# Nanobody swaps against Paramecium COMM domain-containing protein 3

Target, COMM domain-containing protein 3 from Paramecium (possibly a single domain): MNIQETKNIPEEVAKGLGQLAKDPFTQQNFDKLSKCVFMNLAGEENNTKILDQLNSEPLTNELFNLILLFTVQCIKLQLMEIEISTNLYDYGFDQTIVDGYIKKFTQFKQFVNDPDNAIIAANFESKIGFNYLVDVDWQQEIVVSSKYANKVYQEIYKIQLHTKSTDNKDKDIVFKCTLPQLIEINNQLGIMVKNIESSSDLKHLK

Starting nanobody, numbered sequentially along the chain: QVQLQESGGGLVQAGGSLRLSCAASGSDDGFFFMGWYRQAPGKQREFVAISLSVGTSYAGSVKGRFTISRDNAKNTVYLQMNSLEPEDTAVYYCNVLEDSTDYWGQGTQVTVSA

Modelled complex:
Amino acid sequence: MNIQETKNIPEEVAKGLGQLAKDPFTQQNFDKLSKCVFMNLAGEENNTKILDQLNSEPLTNELFNLILLFTVQCIKLQLMEIEISTNLYDYGFDQTIVDGYIKKFTQFKQFVNDPDNAIIAANFESKIGFNYLVDVDWQQEIVVSSKYANKVYQEIYKIQLHTKSTDNKDKDIVFKCTLPQLIEINNQLGIMVKNIESSSDLKHLK
Amino acid sequence: QVQLQESGGGLVQAGGSLRLSCAASGSDDGFFFMGWYRQAPGKQREFVAISLSVGTSYAGSVKGRFTISRDNAKNTVYLQMNSLEPEDTAVYYCNVLEDSTDYWGQGTQVTVSA
């Protein structure tokens, strides 16, 4: 075995999952969110339905991102199923959740390890590397229901992030959000920028 | 709550073709992994094919001869089997993974005569 670097899940991911495992929301929704994670990693075009059902819950995005990062690291580190299970048990997940995750992981690995899916596997490997933002495009969409079913006017914003990986491959990240979600994203980004600008680590970049 | 119904099996001569269908119901969120497995008498159930909307994967023994496809509006997965060989003789099972549980259909017999 090549021991060139740690074979451990990053501490922030492990601690985050361990903290969230204590919340009933996590125990109730881990299976659904992990399904969404594997759909996202596989490149499923219609992979946001589950997230849309849970998007009003405060922990949805945090739990999704932690499961995504955990999954990516399990694949990158080539962890065996017993190692993956041990980590999830250590975080506080029960056998039902662990078994369900392992089943999804195994089916996903078979999918990406097929040579015919090499383009999908290469796109997955780019998600492991750091991607940097080059440009952003957006489009407003309005969803309208019929008069006789249920009149709903919903503004949806399609955001397209144009990114490049550290090996200079282009990748677009597309997501849809509501106006309140977009405002929250903007507010959080603004807070982050202010905190970064007041740090001595960034003074040389101005 | 998840129910699977296979159809399309039968007897066929070597070199012939069959198309299997599996209609699935009982998922609130739709099915992500839909696939086919098979089991010959006295052998373990083995993987044949799996489908997602953006791609497919096949067992090496069936690549180039079998094609999996799906109709998400009907929650139905298909297996087109061409150039059938006697070694393809087995009970073919539809599989979905939902709510941490593998669900299996009743199976449909495919028999390939020499």

Every effect below rests on how a prediction model rated the interface, so structures and outcomes alike were computed, not measured.

## Asn95→Ser

Asn95, in the binder's CDR3, only grazed target Gln107. Swapping it for serine left computed binding about the same, and the starting design was retained. Ser95 had no steady target contact, and binder Phe33 lost its contact with target Phe108. Asn95 probably contributed little here.

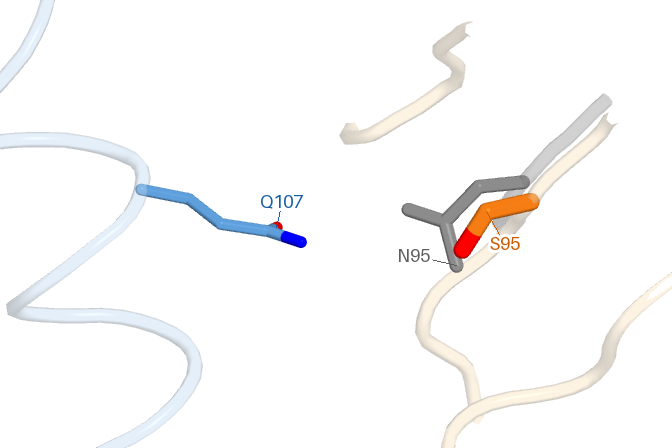
Asn95→Ser near target Gln107, with the old side chain in gray, the new one in orange and target residues in blue. In every panel, a dashed line is a polar contact in that particular model; only those that persist from model to model count as bonds in the text.

## Phe32→Thr

Phe32 in CDR1 lay against target Phe38, Met39, Ala42 and Glu44. The threonine variant scored far below the starting design and was dropped. It could not be placed confidently on the target, possibly because a small polar side chain cannot cover this largely hydrophobic patch.

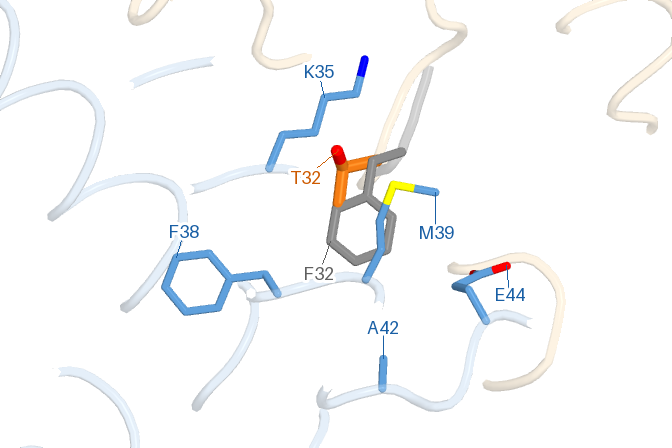
Phe32→Thr with target Lys35, Phe38, Met39, Ala42 and Glu44.

## Leu52→Asn

Leu52 in CDR2 touched target Glu44 and Phe111. Asparagine was predicted to improve binding, making this the best design so far. Asn52 kept both contacts and added a hydrogen bond to Glu44, suggesting that an amide suits the neighboring carboxylate better than a hydrocarbon does. Elsewhere, binder Asp29 gained a salt bridge to target Lys35, and binder Ser57 a hydrogen bond to the backbone of target Gln110.

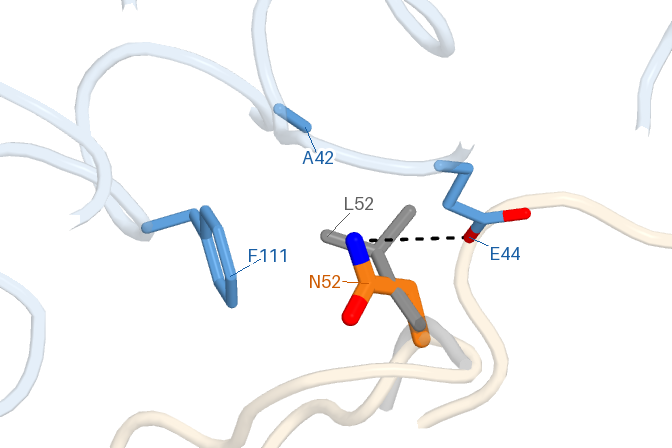
Leu52→Asn beside target Ala42, Glu44 and Phe111.

## Ile50→Gln

The binder's Ile50, in CDR2, rested on target Gln110 and Phe111. With glutamine, computed binding went down, and the swap was not kept. Gln50 hydrogen-bonded to the backbone of target Gln107, but binder Phe32 lost contact with target Phe38 and Glu44, and binder Asn52 lost its hydrogen bond to Glu44. Those losses may have outweighed the new bond.

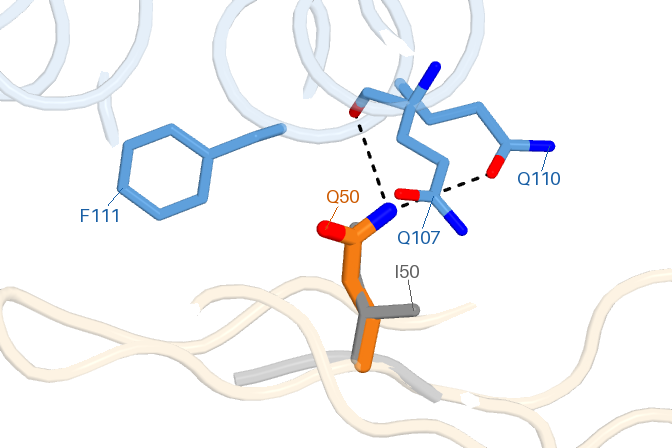
Ile50→Gln with target Gln107, Gln110 and Phe111.

## Asp28→Glu and Phe32→Tyr

In CDR1, Asp28 brushed target Lys49, while Phe32 covered target Phe38, Met39, Ala42 and Glu44. The predicted effect of glutamate and tyrosine together was strongly negative, and both were discarded. No reliable binding arrangement emerged. A hydroxyl may be unwelcome in the hydrophobic patch, though neither swap was tested alone.

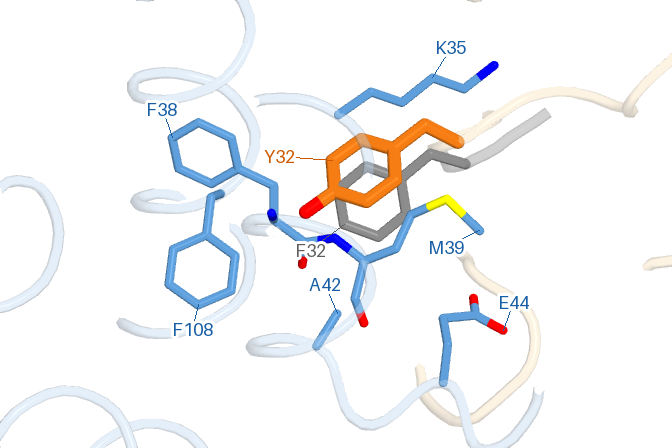
Phe32→Tyr among target Phe38, Met39, Ala42, Glu44 and Phe108.

## Ile50→Gln and Tyr58→Ala

This variant combined two CDR2 swaps. Binder Ile50 had touched target Gln110 and Phe111, and binder Tyr58 had hydrogen-bonded through its backbone to target Asp114. The pair scored about level with the best design so far and was not adopted.

Gln50 bonded to target Gln110 and the Gln107 backbone, while Ala58 kept the backbone bond, which needs no ring. Binder Val54 and Asp99 gained contacts as Phe32 and Phe33 lost some. Since Gln50 alone was predicted to be harmful, alanine apparently compensated, perhaps by letting the loop settle differently.

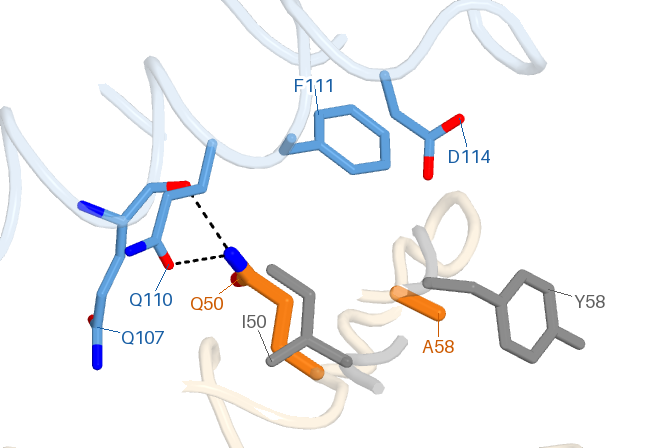
Ile50→Gln and Tyr58→Ala with target Gln107, Gln110, Phe111 and Asp114.

## Phe33→His and Val54→Ile

Phe33 in CDR1 sat against target Gln107, Phe108 and Phe111, and Val54 in CDR2 lightly touched target Ala42, Gly43 and Ile120. Histidine and isoleucine together were predicted to impair binding severely, so neither was kept. The binder's placement became uncertain. A polar ring may suit the two target phenylalanines poorly, but the larger isoleucine could also have contributed.

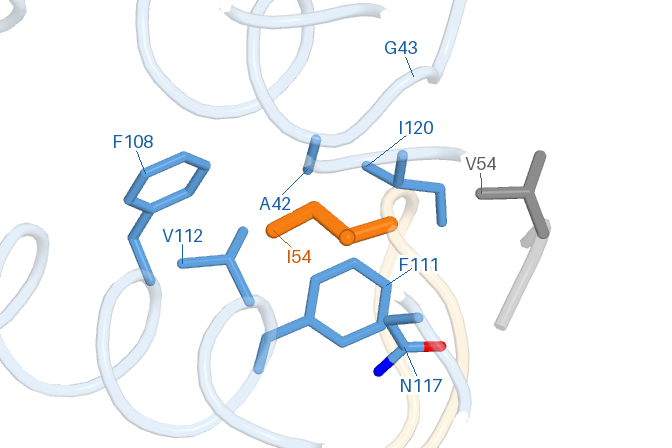
Val54→Ile, laid onto the earlier design's pose, near target Ala42, Gly43, Phe111 and Ile120.

## Ser53→Asp and Ser100→Thr

Ser53 in CDR2 hydrogen-bonded to target Glu44 through both side chain and backbone. Ser100 in CDR3 bonded to target Asp31 and, through its backbone, to target Lys103. Computed binding went up with the two swaps, and both were carried forward.

The backbone bonds survived, but the side-chain bonds did not. Thr100 nestled against target Asp31, Thr96 and Gly100, plausibly helped by its extra methyl group. Asp53 leaned on Glu44, bringing two negative charges close, which is normally unfavorable. The gain cannot be assigned to either swap alone.

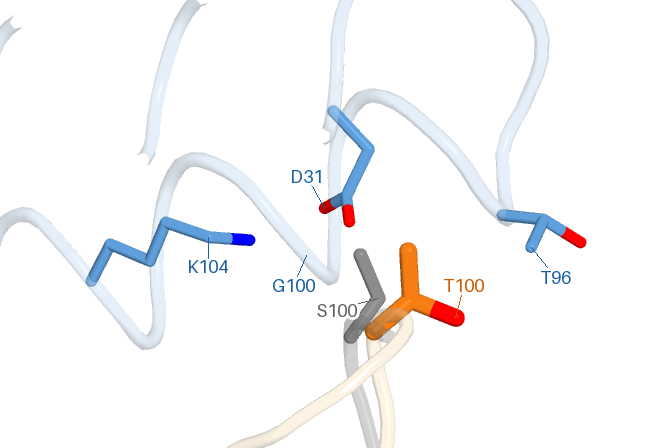
Ser100→Thr with target Asp31, Thr96, Gly100 and Lys104.

## Asp29→Asn and Ile50→Thr

Asp29 in CDR1 contacted the target's Ile50, while the binder's own Ile50 now only skimmed target Gln107. This variant scored far below the best design so far and was set aside. It gave no dependable model of the complex, so contacts could not explain the drop or show which swap caused it.

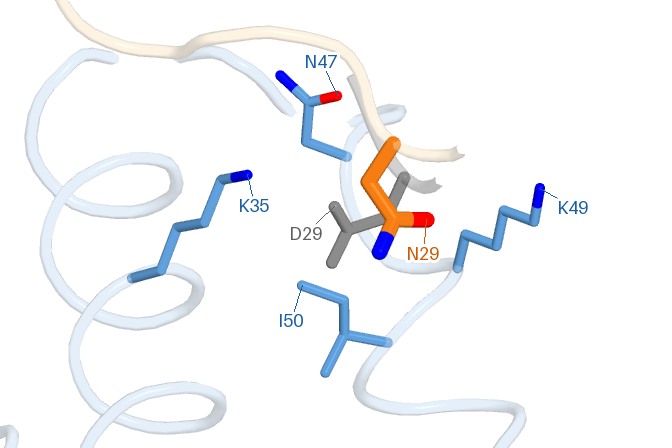
Asp29→Asn near target Lys35, Asn47, Lys49 and Ile50.

## Asp29→Met and Tyr58→Ser

Binder Asp29 lay against target Ile50, and the backbone of binder Tyr58 bonded to target Asp114. Methionine and serine together were predicted to be helpful, giving a new best design so far. Met29 reached target Gln53 as well as Ile50, and Ser58 preserved the backbone bond. A long nonpolar side chain plausibly suits the target's isoleucine, although removing the tyrosine ring may also have helped.

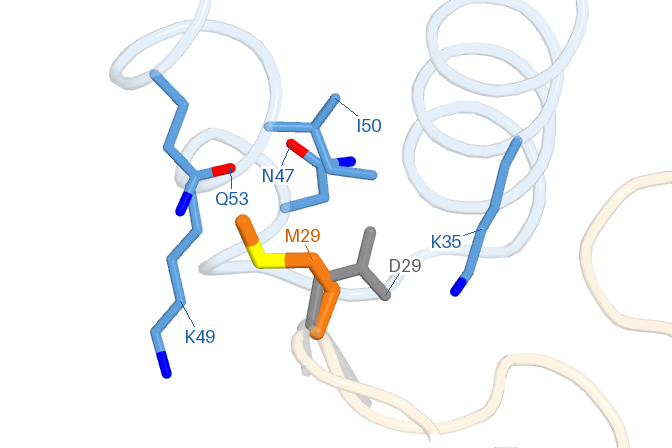
Asp29→Met with target Lys35, Asn47, Lys49, Ile50 and Gln53.

## Phe33→Tyr

This swap added a hydroxyl to binder Phe33, whose ring met target Gln107, Phe108 and Phe111. Computed binding fell sharply, and phenylalanine stayed. The variant had no trustworthy placement on the target. One likely cost was burying a polar group among the target's aromatic rings.

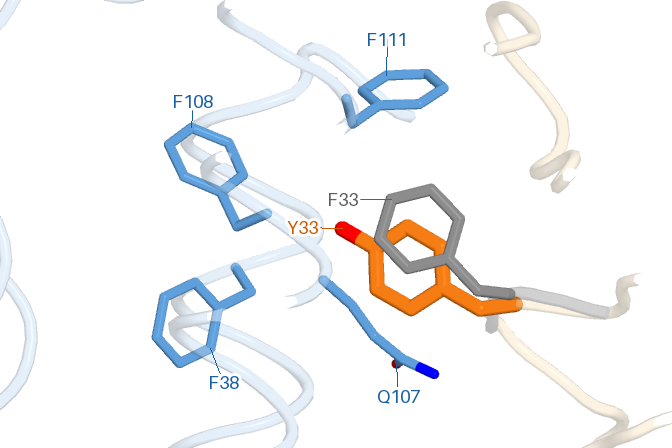
Phe33→Tyr among target Phe38, Gln107, Phe108 and Phe111.

## Leu97→Tyr

Leu97 in CDR3 lay along a target helix at Lys103, Lys104 and Gln107. The predicted effect of tyrosine was positive, and it joined the best design so far. Tyr97 pressed against target Gly100 and both lysines and hydrogen-bonded to target Asp31. Its ring probably suited the lysines' hydrocarbon stems, while its hydroxyl had a polar partner. Binder Met29, Ile50 and Ser57 also gained contacts, and binder Asp99 no longer sat near the like charge of Asp31, though binder Thr100 lost touch with Gly100.

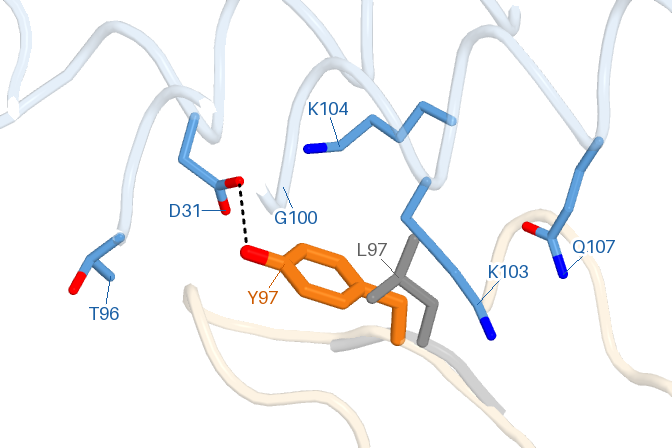
Leu97→Tyr with target Asp31, Gly100, Lys103, Lys104 and Gln107.

## Gly30→Val

Gly30 in CDR1 made a backbone hydrogen bond to target Lys35. Valine was predicted to be harmless but brought no clear gain, so glycine remained. The bond persisted, presumably because it needs no particular side chain. Binder Met29 came away from target Lys49 and Ile50, and binder Asp102 stopped resting against target Lys103, at no evident net cost.

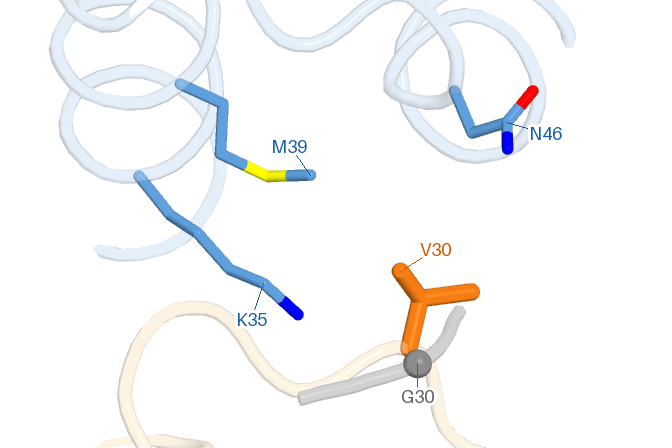
Gly30→Val near target Lys35, Met39 and Asn46.

## Ile50→Lys

Binder Ile50 now rested against target Gln107 and Gln110. Lysine was predicted to be very harmful and was rejected. Lys50 hydrogen-bonded to Gln110 and the Gln107 backbone, but binder Phe33 lost contact with target Phe108, binder Phe47 left Gln110, and binder Ser57 lost its bond to that residue's backbone. Accommodating a long, charged side chain probably disturbed its neighbors.

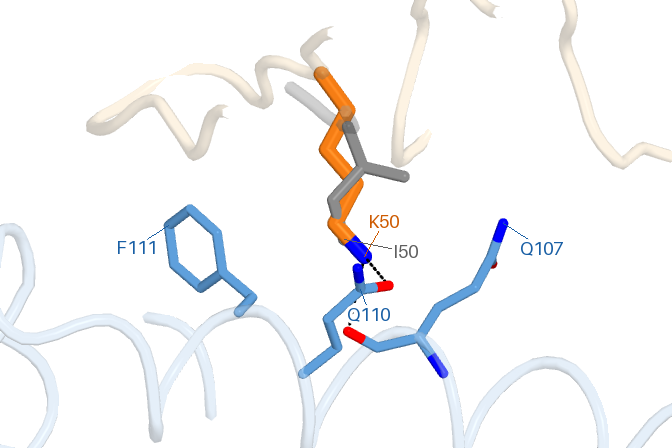
Ile50→Lys beside target Gln107, Gln110 and Phe111.

## Gly30→Tyr and Phe33→Trp

In CDR1, the Gly30 backbone bonded to target Lys35, and Phe33 touched target Gln107, Phe108 and Phe111. The double variant scored below the best design so far and was not kept.

Tyr30 retained the backbone bond, touched target Met39 and hydrogen-bonded to target Glu44, while binder Asn52 lost its own bond to Glu44. Trp33 missed Phe108, and binder Met29 left target Lys49 and Ile50. Either bulky ring may have displaced useful contacts.

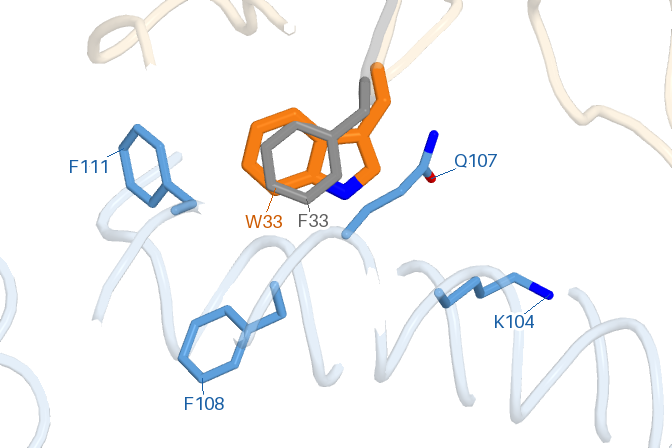
Phe33→Trp with target Lys104, Gln107, Phe108 and Phe111.

## The final design and what the predictions favor

The best design overall carried Asp29→Met, Leu52→Asn, Ser53→Asp, Tyr58→Ser, Leu97→Tyr and Ser100→Thr. It scored far above the start, with a confidently predicted interface.

Final sequence: QVQLQESGGGLVQAGGSLRLSCAASGSDMGFFFMGWYRQAPGKQREFVAISNDVGTSSAGSVKGRFTISRDNAKNTVYLQMNSLEPEDTAVYYCNVYEDTTDYWGQGTQVTVSA

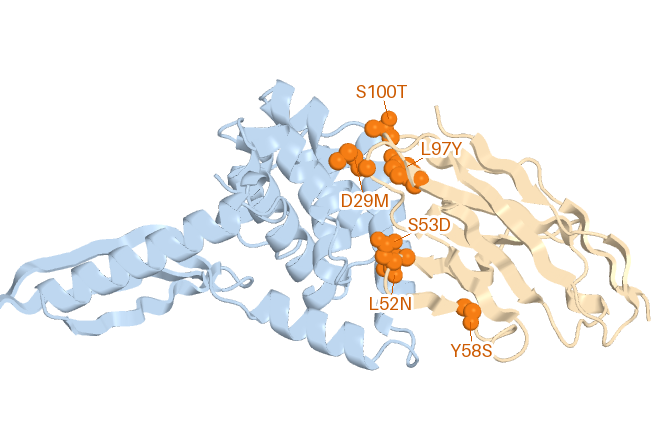
The whole final complex, with the target in pale blue, the binder in pale orange and side chains that differ from the start as orange spheres.

The predictions favored phenylalanines at binder positions 32 and 33, covering the target's hydrophobic surface at Phe38, Met39, Phe108 and Phe111. Around them, they favored side chains that both fit closely and donate a hydrogen bond to a target acid: Asn52 to Glu44, and Tyr97 to Asp31. Binder Met29 with Ser58, and Asp53 with Thr100, were supported only as pairs.

Binder positions 30 and 58 bonded through their backbones and needed no large side chain. Salt bridges linked binder Lys63 to target Asp114 and Asp116, binder Glu98 to target Lys35, and binder Asp102 to target Lys103, though no swap tested them.

The predictions argued against shrinking binder Phe32, adding polarity to either phenylalanine, or trading binder Ile50 for a polar or, especially, a positively charged residue. New hydrogen bonds brought no predicted gain where the two aromatic positions lost contacts.